Designing a minibinder for an ArsR-type protein

The surface this binder covers is mostly helical. It combines a stretch near the target's N terminus, a charged patch in the middle of the chain and a largely hydrophobic region near the C terminus. The target is an HTH arsR-type domain-containing protein from Chloroflexota, and the binder has 78 residues and four helices.

Target sequence: MVTPTLTQEITQLHADICSALADPKRILILYALAEQPRNVSEVAGEVGISQPAASRHLNILRERGMVSAKREGQAVVYMLVDARTIQALDLLRAVLADNLRTRGLLAETFLDPH

Starting binder: MTLREYVERQAEIIARLDPEDGDSEEEYERKRQAFREEMAALTAEFMESADFRRLRREFGGLSPLALLMLIFLANVLQ

All structures here, and all verdicts on whether a mutation helps, harms or leaves binding alone, are computed rather than measured. Mutations are always in the binder, and each step is made on and compared with the baseline, the best design so far.

What does L70F do in helix 4? Predicted binding is greatly reduced, and the starting design remains the baseline. The leucine lies against target V95, L96 and L106. Phenylalanine keeps these neighbours and adds target L92, so the contacts alone do not explain the loss. The rigid ring may fit this hydrophobic patch poorly.

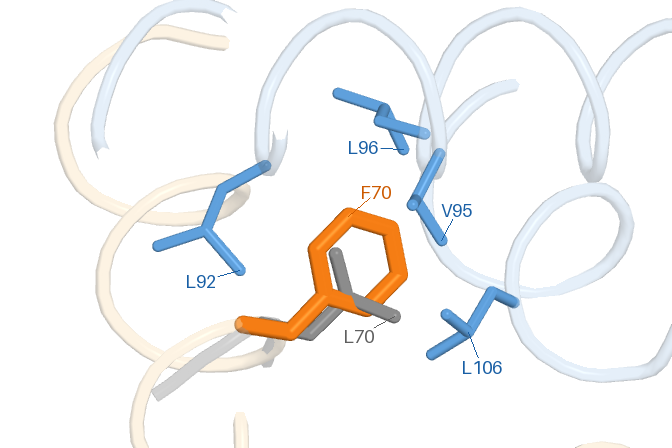
L70F beside target L92, V95, L96 and L106, with the old side chain gray, the new one orange and target residues blue. These views use one predicted model apiece and draw its polar contacts as dashes; only those that persist from model to model count as bonds in the text.

How do A40P, R54H and L73A fare together? The modelled interaction gets weaker, and none is kept. In helix 4, A73 still meets target L92 but no longer reaches L89. P40 extends from target T11 to Q12 and A15, though proline may strain helix 2. In helix 3, H54 rests on target L105 as arginine does. Lost hydrophobic contact and backbone strain are both plausible causes.

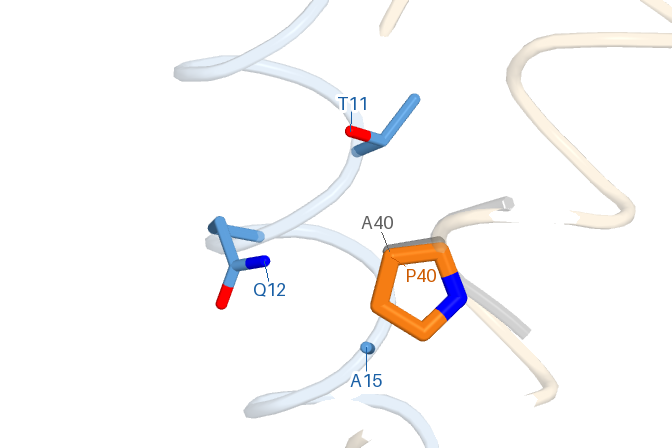
A40P with target T11, Q12 and A15.

What happens with E29R, R32Q and R36M in helix 2? Predicted binding is greatly improved, and this design becomes the baseline. E29R removes a negative charge near target E63, which the new arginine only grazes. R32Q gives up a salt bridge to target E63 and contact with I60, but puts a neutral side chain against target R64 in place of a like charge. R36M loses a salt bridge to target D16 and contact with S19 while still covering A15 and D16. Relief of repulsion may outweigh the lost bridges, although no mutation can be credited alone.

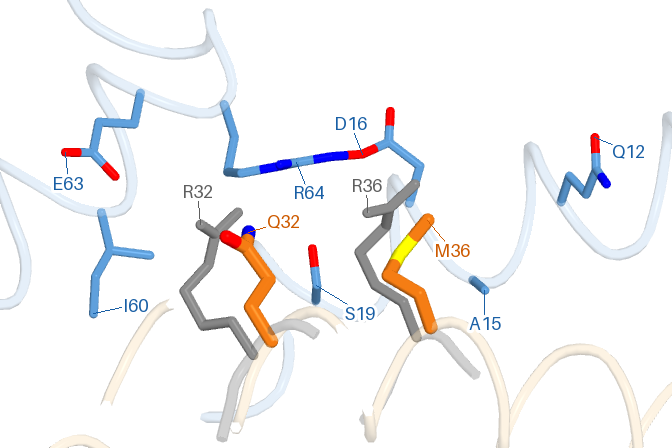
R36M and R32Q among target A15, D16, S19, I60, E63 and R64.

Does R54K in helix 3 make a difference? Predicted binding is essentially unchanged, so R54 stays. Both side chains lean on target L105, and either long aliphatic stem probably serves.

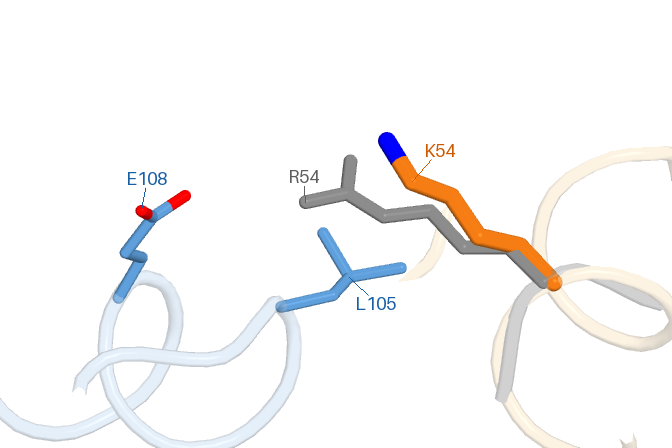
R54K near target L105 and E108.

What comes of V7I, M36I and L70K? They weaken the modelled interaction and are dropped. In helix 1, I7 retains valine's contact with target F110. I36 only brushes target A15 and D16, where methionine sits closely. K70 trades target L92 for N99 and brings a charge among target V95, L96 and L106, which is likely costly, though its effect is not isolated.

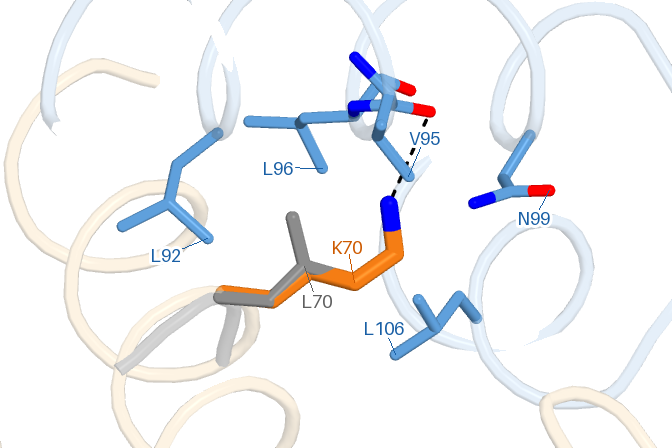
L70K with target L92, V95, L96, N99 and L106.

And P19R, M47Y and E58W? The modelled interaction holds about level, leaving the baseline in place. Loop residue 19 meets target R56 either way. Y47 in helix 2 adds target T11 to T7 and I10. W58 in helix 3 swaps a hydrogen bond to the backbone of target L105 for contact with G104 and L105. Binder L3 and R4 lose contacts, so gains and losses may cancel.

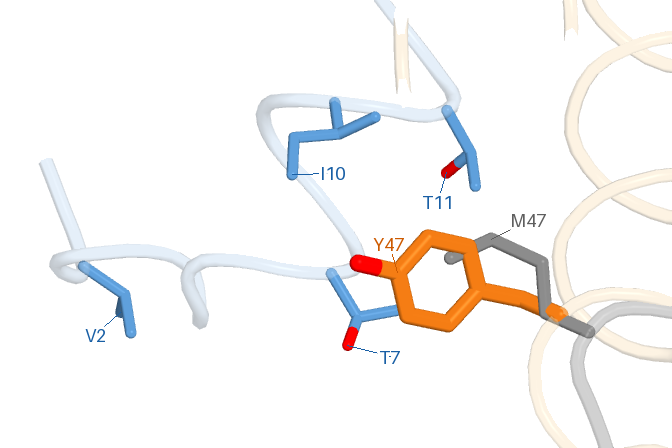
M47Y next to target V2, T7, I10 and T11.

How does the design respond to F59N, A74V and Q78E? Predicted binding is reduced, and the set is discarded. The loop residue F59 lies against target V95 and N99, whereas asparagine hardly reaches the surface. At the binder's tip, E78 loses glutamine's contact with target F110. V74 in helix 4 keeps target L96 and F110. The losses at 59 and 78 offer a possible explanation.

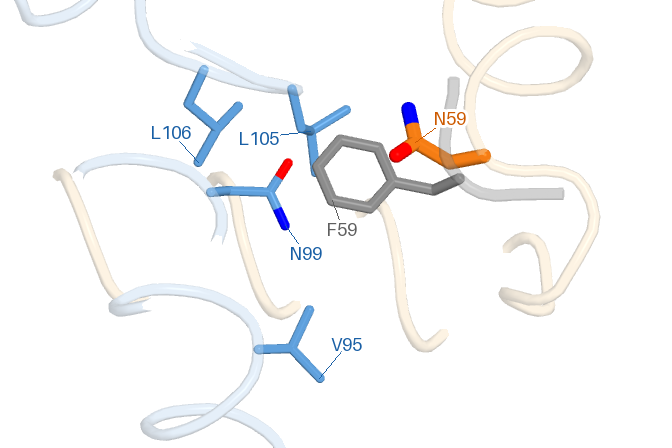
F59N with target V95, N99, L105 and L106.

What about M36L alone? There is no appreciable change in predicted binding, and methionine stays. Leucine covers the same target residues, A15 and D16, suggesting that this site does not specifically need methionine.

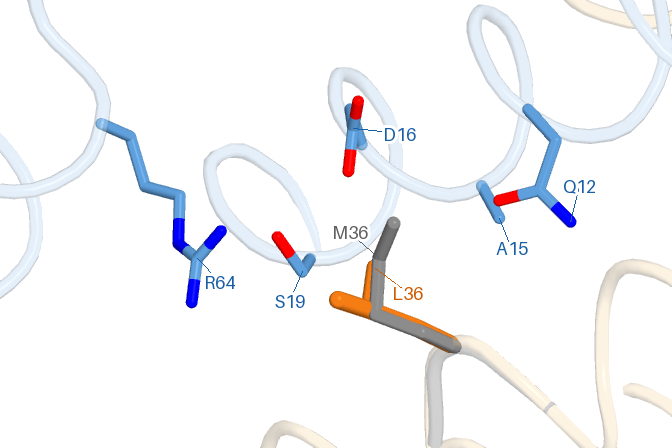
M36L among target Q12, A15, D16, S19 and R64.

What is the effect of L68Y in helix 4? The modelled interaction gets much weaker, so leucine is retained. L68 rests against target H14 and hydrogen-bonds to it through its own backbone. The tyrosine variant cannot be placed reliably, so its contacts are unknown. A ring too large for the space is one possibility.

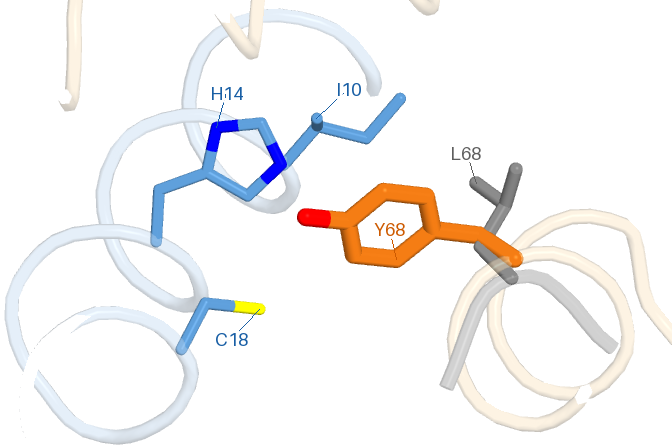
L68Y near target I10, H14 and C18.

Where do A40K, L62Y and I71M lead? Predicted binding falls, and the baseline stands. K40 keeps target T11 and gains a hydrogen bond to Q12. Loop residue Y62 sits closer to target V95 than leucine does, while position 71 in helix 4 stays at the fringe of target L106 and F110. Elsewhere, binder F59 loses target V95 and binder L68 loses its hydrogen bond to target H14. The new contacts may come at the expense of more useful ones.

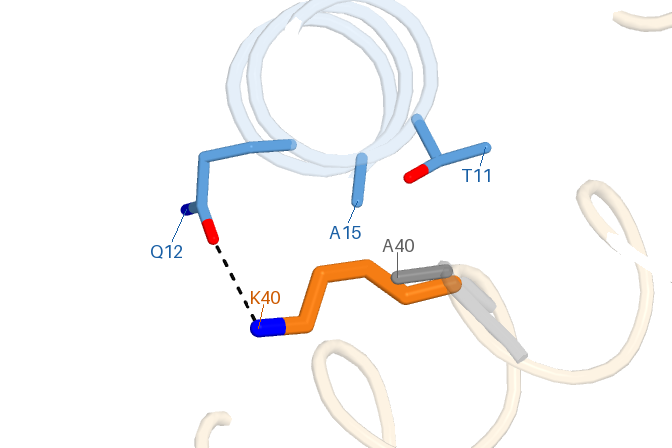
A40K beside target T11, Q12 and A15.

What do F35A, A44S and A74T bring? The result is a weaker modelled interaction, and none carries forward. F35 in helix 2 spans target C18, S19 and A22, a patch that alanine cannot steadily reach. Position 44 in the same helix remains marginal near target T7 and T11. T74 keeps target L96 and F110 but brings a hydroxyl to them. Either the missing ring or the added polarity could be responsible.

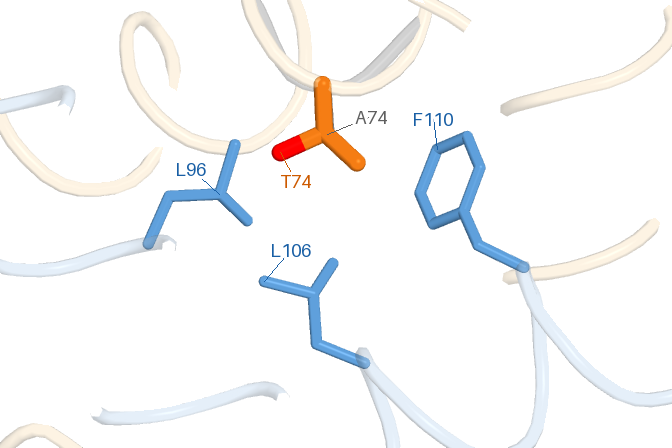
A74T with target L96, L106 and F110.

How do M36Y, T43H and N75E compare with the baseline? Predicted binding is sharply reduced, so they are set aside. Y36 leaves target D16 and hydrogen-bonds to Q12. H43 in helix 2 leaves target T11 and hydrogen-bonds to H14, while binder M39 and A40 lose target H14 and T11, respectively. E75 in helix 4 puts a charge against target F110. That charge, or disruption by the bulkier rings, may cost more than the hydrogen bonds return.

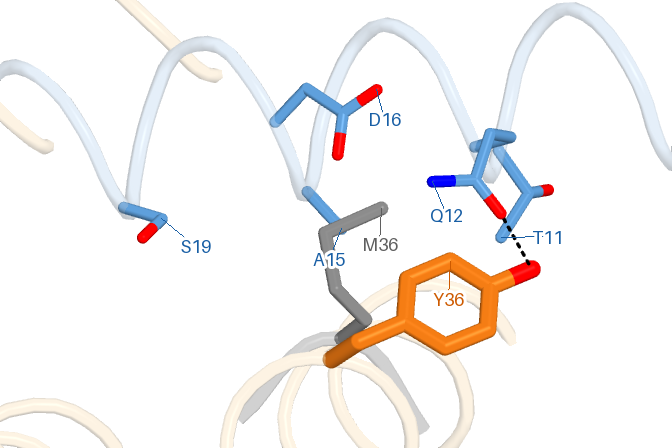
M36Y among target T11, Q12, A15, D16 and S19.

Does the loop mutation E20Y alter anything? Predicted binding stays about the same, and it is not adopted. Both side chains only skim target R56. Neighbouring binder D21 gains a salt bridge to that arginine, without evident benefit.

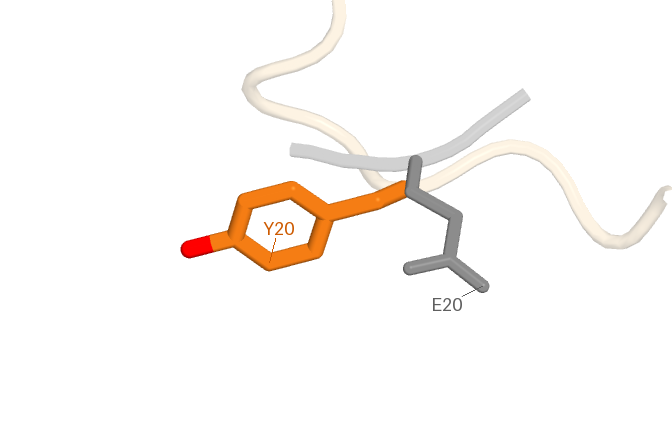
E20Y, with no target residue close enough to draw.

What follows from N75H? The modelled interaction is about as strong as before, and N75 remains. Histidine loses asparagine's steady contact with target F110, which suggests that this particular contact contributes little.

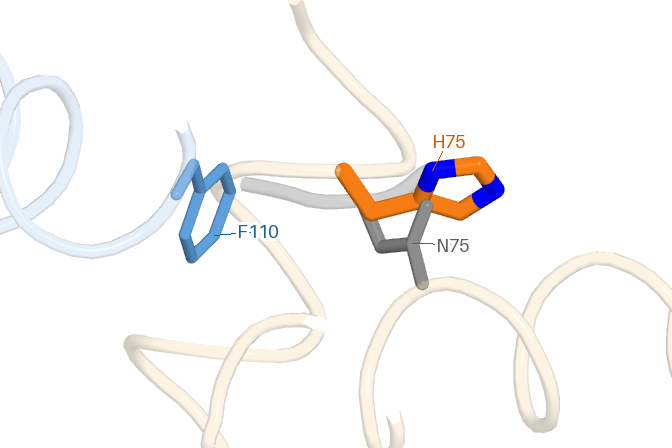
N75H and target F110.

How do R4S, T43I and L70V turn out? Predicted binding drops steeply, and the baseline is kept. R4 in helix 1 hydrogen-bonds to the backbone of target E108, T109 and D112, whereas serine scarcely reaches T109. The shorter V70 keeps target L92, V95 and L96 but loses L106. I43 adds target H14 to T11. Lost reach at 4 and 70 is a likely cause, though the effects cannot be separated.

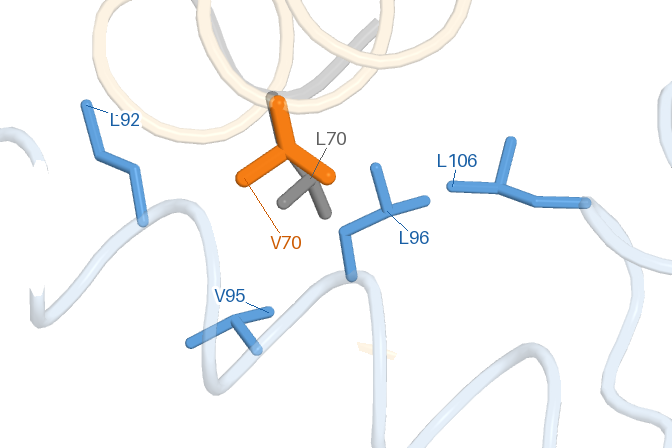
L70V beside target L92, V95, L96 and L106.

What does E20K do? Predicted binding is improved, and the mutation joins the baseline. The glutamate lies at the edge of target R56, and lysine makes no lasting target contact. Binder D21 gains a salt bridge to target R56, but that also appears with E20Y, so it cannot alone explain the gain. Binder Y28 now touches and hydrogen-bonds to target E63, while binder L3 and L17 lose contacts. The benefit seems indirect, and its cause is uncertain.

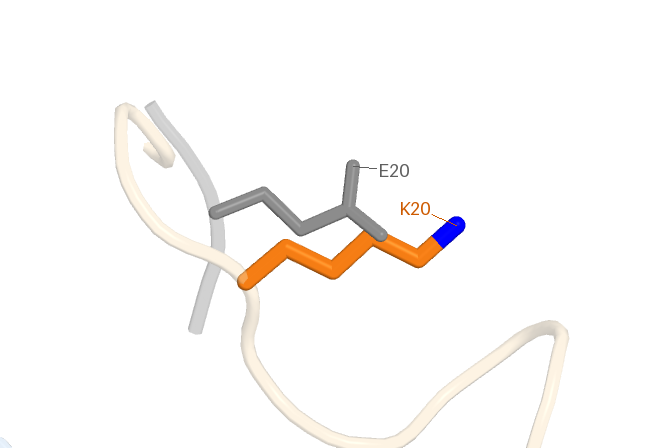
E20K, with no target residue near enough to be shown.

The best design overall carries E20K, E29R, R32Q and R36M. Its predicted binding is far stronger than that of the start, and its interface is modelled with confidence.

Final binder: MTLREYVERQAEIIARLDPKDGDSEEEYRRKQQAFMEEMAALTAEFMESADFRRLRREFGGLSPLALLMLIFLANVLQ

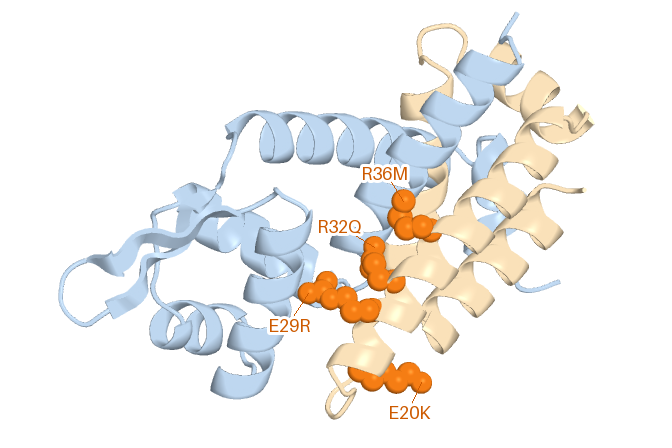
The final complex, with the target pale blue, the binder pale orange and side chains that differ from the start as orange spheres.

So what does this target want from a binder? The predictions favor a closely fitting hydrophobic face on helix 4. Binder L68 sits on target H14, binder L70 on target L92, V95, L96 and L106, and binder L73 on target L89 and L92. Leucine is the favored choice among those tried at each, with direct evidence at 68 and 70. Grouped mutations also tentatively support aromatic rings at binder 35 and 59, a small residue at 40, and an arginine at 4 to reach the target's C-terminal backbone.

Around the charged patch, the predictions favor binder R29, which forms a salt bridge with target E63 in the final model, together with neutral Q32 and either methionine or leucine at 36. Lysine is preferred at binder 20 despite its lack of steady contact. They weigh against aromatic replacements at binder 68 and 70 and, less certainly, against like charges near target E63 and R64, charges on hydrophobic patches, proline within helix 2, and new hydrogen bonds that displace existing packing.